Fitting a nanobody to a bacterial DUF4143 domain-containing protein

This site poses a problem of mixed chemistry. Aromatic and aliphatic side chains from the target's strands and helices lie beside acidic and basic ones, so a binder must cover oily surface while also accommodating charges and backbone polar groups.

The target sequence is: MQWLYDAGIVNFCHCLTKPELPLEDNADNARFKVYMRDTGLLMAMLEDGAQRDVVVNKDLGIYKGAIYENIVGDMFAKQGKRLYYFEKNSRLEMDFFIRYHDMATAVEVKASANRQAKSMRSLIENYGVRHGIKLSPGNVGTIGGTVEVLPLWMAMFL

The starting nanobody (VHH) is: QVQLQESGGGLVQPGGSLRLSCAASGLIFSLYLMSWYRQAPGKERELVATTLTGIDVTQYADSVKGRFTISRDNAKNTVSLQMNSLKPEDTAVYYCNLRPVGFSDRYGYWGQGTQVTVSS

Here is the predicted structure of the unmutated complex.
């Protein structure tokens, strides 16, 4: 199967079959998310739908998570990165994987729609992942070590 | 509650044509990804075609490019798959999938499928 480029409006994010380098060789073309390249368009379209979502879902937290994921995905794509995520089952889900310092690095977007807090630990302990980054909306960070905590804007420099 | 209704499958000779349809109701987002997948017996499910509602973006699997056309009617929340020049290899159950932008297929909705059989 062949990964298809969008028409310059969206970024595709493909599920990895395993969280290993090279990431492109492990991409599953049948499993993907789509992010908007234009954050302003994303926000306008979500606001058009937000009234309906309050009536049906009553959980605006999911929208905030999707926005944060979209922002991070756009930051990675603007660097020329292809986007990848990992999902094994309903209990193991990681927002992004990137190549960072020649490692397959798990990237967790704090406040994302993903509510599986144990996924980073499981990837490190059970899947051979040697490095993780948690991106937080705040300006607080912890650098160094197996899992780093960085502000969201740091995604531009990874 | 989102519900998907597929139709249009059937038996057709090689070289023939079919048009599949998928109607969605109960939509809760303004921007959806609507896709056709297929699964032959003993094989993994594969993506066939996808389109984004509200924006004219379409993608096709290499095996169907030039033969299949995905189209949509946003007023009716319906997506169709025109399948031309059908081959025995196209025999499969065809599934409609719908999901919001930013979400994986785990959060999406699937129809029950419609059988397409291409045989002489």
């Amino acid at each position: 199967m062949q990964w298809l480029y969008d028409a310059g409006i969206v970024n595709f994010c493909h599920c990895l079959t395993k969280p290993e380098l090279p990431l492109e060789d492990n991409a599953d073309n049948a499993r993907f998310k789509v992010y908007m390249r234009d954050t302003g368009l994303l926000m306008a379209m979500l606001e058009d739908g937000a009234q309906r979502d309050v009536v049906v879902n009553k959980d605006l937290g999911i929208y905030k998570g999707a926005i944060y994921e979209n922002i991070v995905g756009d930051m990675f794509a603007k660097q020329g990165k292809r986007l990848y995520y990992f999902e094994k089952n309903s209990r193991l889900e990681m927002d992004f994987f990137i190549r960072y310092h020649d490692m397959a690095t798990a990237v967790e977007v704090k406040a994302s729609a993903n509510r599986q807090a144990k996924s980073m630990r499981s990837l490190i302990e059970n899947y051979g992942v040697r490095h993780g980054i948690k991106l937080s909306p705040g300006n607080v960070g912890t650098i160094g070590g197996t899992v780093e905590v960085l502000p969201l804007w740091m995604a531009m420099f990874l | 509650q989102v519900q998907l209704q597929e139709s249009g499958g059937g038996l057709v000779q090689p070289g023939g044509s079919l048009r599949l349809s998928c109607a969605a109701s109960g939509l809760i987002f303004s921007l959806y990804l609507m896709s056709w997948y297929r699964q032959a017996p003993g094989k993994e499910r594969e993506l066939v075609a996808t389109t984004l509602t509200g924006i004219d973006v379409t993608q096709y699997a290499d095996s169907v490019k030039g033969r299949f056309t995905i189209s949509r009617d946003n007023a009716k929340n319906t997506v169709s798959l025109q399948m031309n020049s059908l081959k025995p290899e196209d025999t499969a159950v065809y599934y409609c999938n719908l999901r919001p932008v930013g979400f994986s297929d785990r959060y999406g909705y699937w129809g029950q499928g419609t059988q397409v059989t291409v045989s002489s």

All structures here are computer models, and calculation, not experiment, decides whether a substitution strengthens, weakens or maintains binding. Residues are numbered sequentially along each chain, not by an antibody scheme. Each variant is built on the best design so far and compared with it.

1. What happens with Ser35Tyr, at a CDR1 serine that only grazes the target's Phe32? Predicted affinity falls, and the starting design stays. The variant has no reliable binding model, so its contacts cannot be read. Plausibly there is too little room here for an aromatic ring.

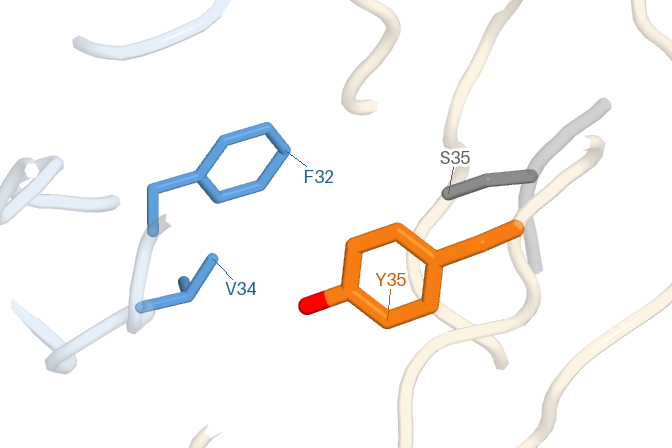
Ser35Tyr is shown with the target's Phe32 and Val34, with the old side chain gray, the new one orange and target residues blue. Throughout, dashed lines are the polar contacts of just the one model drawn; a bond that most other predictions lack is treated as absent in the text.

2. How does Thr50Val/Gly102Lys fare, given that Thr50 in CDR2 brushes the target's Phe32 and Gly102 in CDR3 shares a backbone-to-backbone hydrogen bond with the target's Val34? The pair is expected to reduce affinity sharply and is dropped. The complex cannot be modelled with confidence. A long, charged lysine may be hard to fit where two backbones meet, although the effect of the valine cannot be separated out.

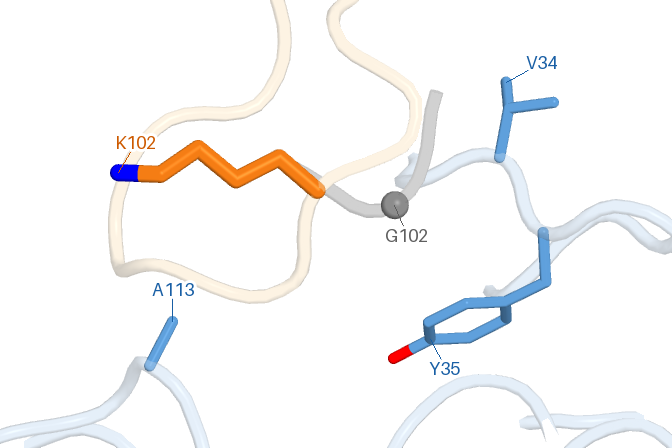
Gly102Lys is drawn with the target's Val34, Tyr35 and Ala113.

3. The CDR3 residue Arg106 lies against the target's Glu87 and Ser90 and forms salt bridges with its Glu87 and Glu93, so what does Arg106Glu do? The reversal is predicted to be harmful, and arginine stays. No dependable pose emerges. The likely cause is repulsion, since a carboxylate now occupies a position that faces two others.

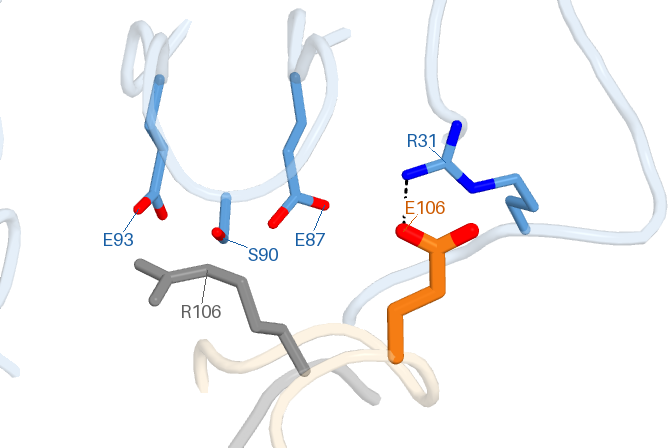
Arg106Glu appears with the target's Arg31, Glu87, Ser90 and Glu93.

4. What follows from Gly102Pro alone, at the glycine whose backbone bonds to the target's Val34? This variant is far inferior by the score and is set aside. Its placement on the target is uncertain, but this time the loss belongs to position 102. Proline has no amide hydrogen and restricts the backbone, and, like lysine, it adds bulk. A close backbone pairing may need glycine's small size and flexibility.

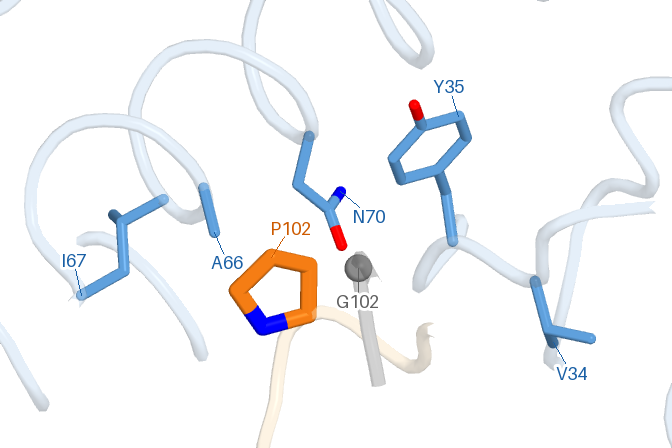
Gly102Pro is shown with the target's Val34, Tyr35, Ala66, Ile67 and Asn70.

5. In CDR1, Phe29 rests on the target's Tyr63 and makes a backbone hydrogen bond to its Arg52, while Leu33 lies on the target's Phe32 and Val34. What comes of Phe29Leu/Leu33Tyr? Predicted affinity falls steeply, so both original residues remain. With no trustworthy model, the cause is open: losing the ring at 29, crowding a snug nonpolar contact at 33, or both.

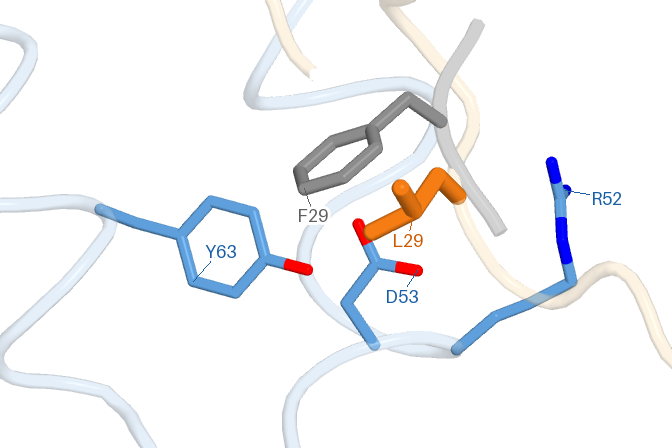
Phe29Leu is drawn with the target's Arg52, Asp53 and Tyr63.

6. What is the effect of Arg99Tyr/Gly102Leu, where Arg99 in CDR3 contacts the target's Phe32 and hydrogen bonds to its backbone, and Gly102 pairs with the target's Val34? The combination is predicted to be very harmful and is discarded. It yields no convincing bound arrangement. Losing the arginine's hydrogen bond may contribute, but the result also fits the idea that position 102 has no space for a side chain.

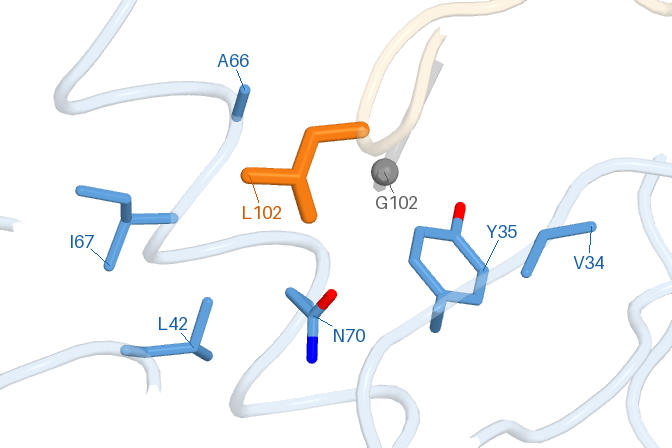
Gly102Leu appears with the target's Val34, Tyr35, Leu42, Ala66, Ile67 and Asn70.

7. How does Arg106Tyr compare, with a neutral ring replacing the arginine that bridges to the target's Glu87 and Glu93? It is predicted to be harmless but brings no gain, so arginine is kept. The tyrosine packs against the target's Ser90, and the salt bridges are gone. Taken with Arg106Glu, this suggests that avoiding negative charge at 106 matters more than supplying positive charge.

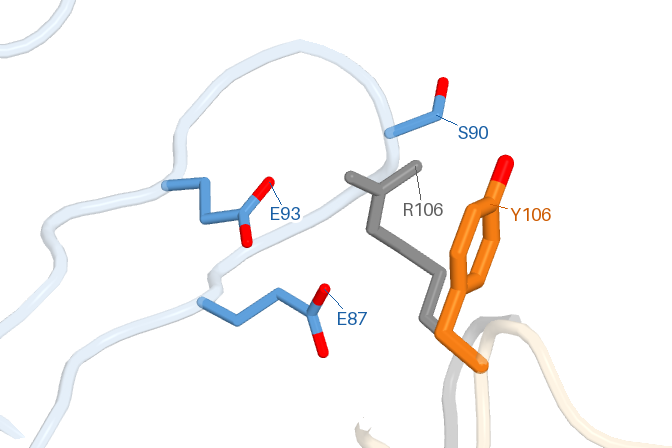
Arg106Tyr is shown with the target's Glu87, Ser90 and Glu93.

8. Val101 in CDR3 leans on the target's Met36, so what does Val101Gly bring? It is expected to reduce affinity greatly and is not adopted. The binding mode becomes uncertain. Removing the side chain probably costs a hydrophobic contact, and two consecutive glycines may also loosen the stretch that pairs with the target's strand.

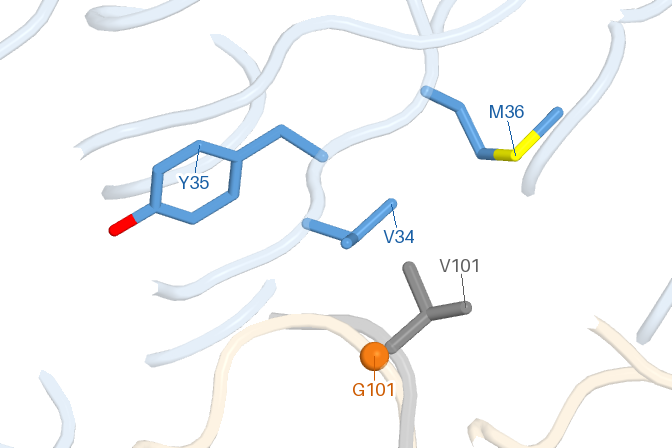
Val101Gly is drawn with the target's Val34, Tyr35 and Met36.

9. What about Leu33Asp, at the leucine that covers the target's Phe32 and Val34? The variant is inferior by the score, and leucine stays. No pose is reliable enough to inspect. Aspartate would give up water without finding a polar partner on these two side chains. Along with the earlier tyrosine variant, this is consistent with a preference for a medium-sized nonpolar residue.

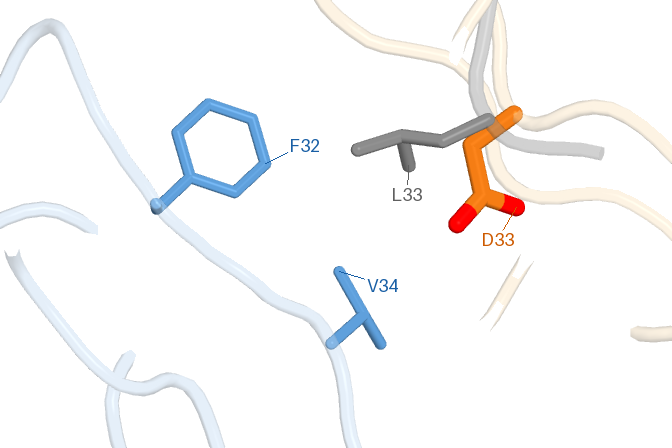
Leu33Asp appears with the target's Phe32 and Val34.

10. In CDR3, Phe103 sits on the target's Ile62 and Ala66, while Ser104 touches the target's Lys33 and Tyr85 and hydrogen bonds to its Glu87. Where does Phe103Arg/Ser104Trp lead? Predicted affinity drops a long way, and neither substitution is retained. The modelling does not settle on a complex. A charge facing a nonpolar helix surface could be responsible, as could a bulky indole replacing a small hydroxyl side chain.

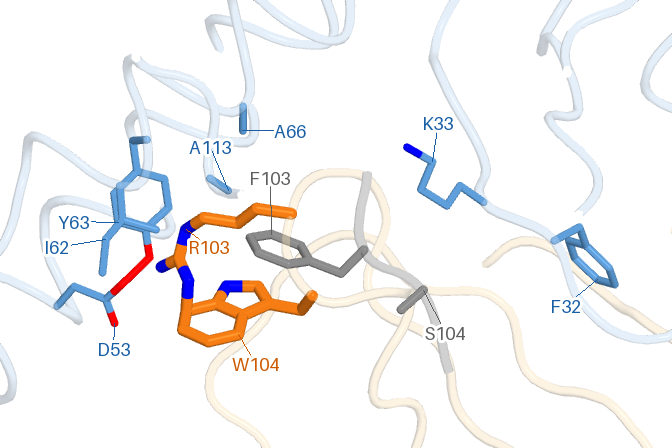
Phe103Arg/Ser104Trp is shown with the target's Phe32, Lys33, Asp53, Ile62, Tyr63, Ala66 and Ala113.

11. What does Leu52Ile do at a CDR2 leucine that hardly reaches the target's Val10? It is expected to enhance affinity, and this variant becomes the best design so far. Ile52 packs against both Val10 and Val34 of the target. The two side chains are isomers, so the benefit probably comes from shape: branching closer to the backbone seems to put carbon where the valines can meet it.

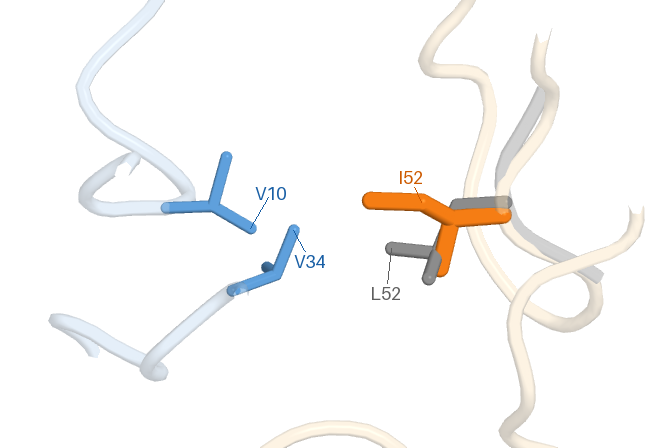
Leu52Ile is drawn with the target's Val10 and Val34.

12. Gly26 in CDR1 has no consistent contact with the target, so how does Gly26Thr turn out? Predicted affinity is essentially unchanged, and the substitution is not carried forward. Threonine finds no lasting partner either, which probably explains the indifference. The binder's Leu31 picks up a contact with the target's Met36, without evident benefit.

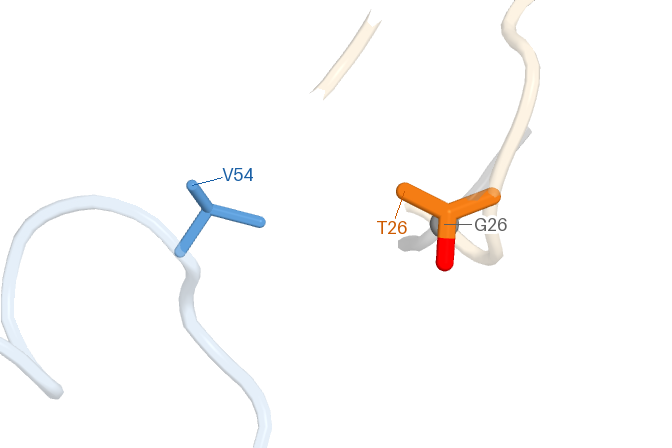
Gly26Thr appears with the target's Val54.

13. What results from Asp105Pro, when this CDR3 aspartate forms a salt bridge with the target's Arg31 but also lies near the like charge of its Glu87? Predicted affinity rises, and Pro105 joins Ile52 in the best design so far. Proline packs against the target's Arg31. Elsewhere, the binder's Tyr107 gains packing on the target's Glu93, and the binder's Leu31 loses a backbone hydrogen bond to the target's Gln51. Relief of repulsion, perhaps with a stiffer loop, appears to outweigh the lost salt bridge.

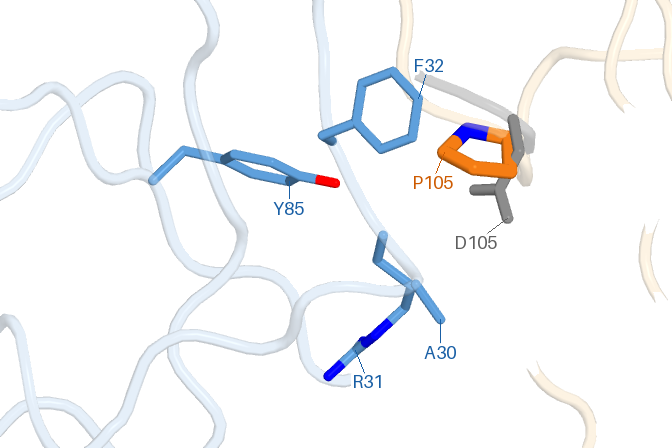
Asp105Pro is shown with the target's Ala30, Arg31, Phe32 and Tyr85.

14. Val101 contacts the target's Met36, and Tyr107, also in CDR3, packs on and hydrogen bonds to the target's Glu93. How does Val101Leu/Tyr107Asp perform? It is superior by the score, and both substitutions are carried forward. The pose shifts, and Leu101 touches the target's Val34 as well as Met36. The binder's Arg106 gains hydrogen bonds to the backbone of the target's Asn89 and Leu92, while the binder's Phe103 loses contact with the target's Tyr63 and Ala66. Asp107 sits near the target's Glu87 and Glu93, an apparently unfavorable placement. Fuller packing at 101 and the new hydrogen bonds may compensate, but neither substitution can be credited alone.

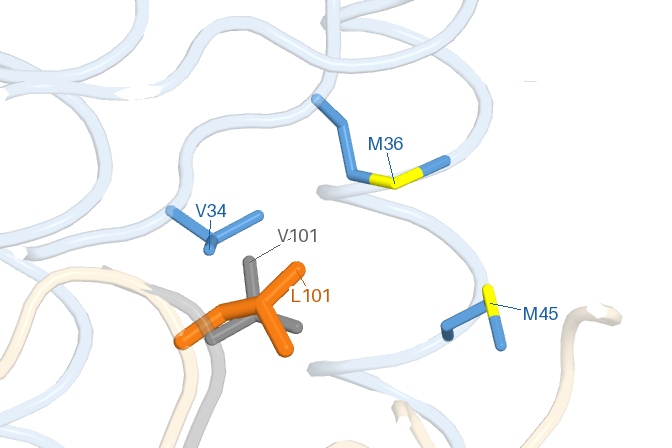
Val101Leu is drawn with the target's Val34, Met36 and Met45.

15. What does Ile55Leu change, at a CDR2 isoleucine that now only skims the target's Val10 and Met36? The two designs are about level by the score, so isoleucine stays. Leu55 packs against the target's Ile9, Met36 and Met45, yet this brings no predicted gain. The contacts do not explain why.

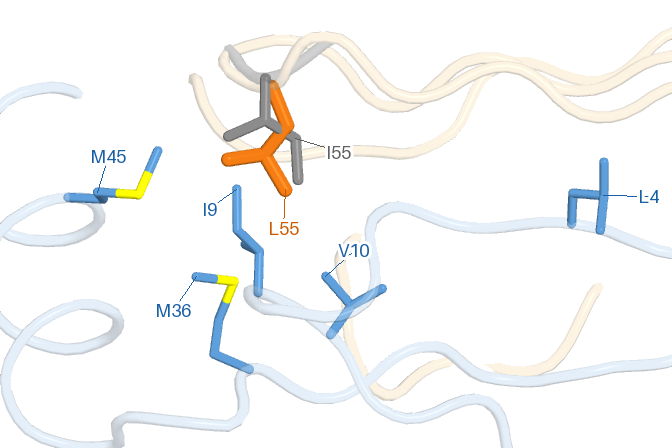
Ile55Leu appears with the target's Leu4, Ile9, Val10, Met36 and Met45.

The best design overall carries Leu52Ile/Val101Leu/Asp105Pro/Tyr107Asp. It is far superior to the start by the score, and its interface is modelled with confidence.

Its sequence is: QVQLQESGGGLVQPGGSLRLSCAASGLIFSLYLMSWYRQAPGKERELVATTITGIDVTQYADSVKGRFTISRDNAKNTVSLQMNSLKPEDTAVYYCNLRPLGFSPRDGYWGQGTQVTVSS

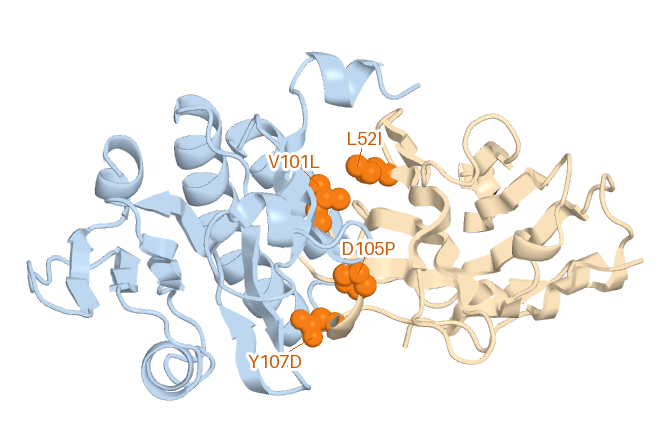
The final complex is shown with the target pale blue, the binder pale orange and the side chains that differ from the start as orange spheres.

The predictions favor a binder that covers the target's Phe32, Val34 and Met36 with medium-sized aliphatic side chains: leucine at 33, isoleucine at 52 and valine or leucine at 101. They favor glycine at 102, paired with the backbone of the target's Val34, and serine over a large ring at 35. The final model also keeps the binder's Tyr37 and Arg99 hydrogen bonded to target backbone, Phe29 and Phe103 on the target's Tyr63 and Ile62 respectively, and Ser104 bonded to the target's Glu87, though none of these is tested singly.

Near the target's Glu87 and Glu93, the predictions favor proline over aspartate at binder position 105 and accept arginine or tyrosine at 106. Aspartate at 107 is accommodated alongside Leu101, with its own contribution unknown. They argue against an acid at 33 or 106, against removing the side chain at 101, and against replacing the glycine at 102.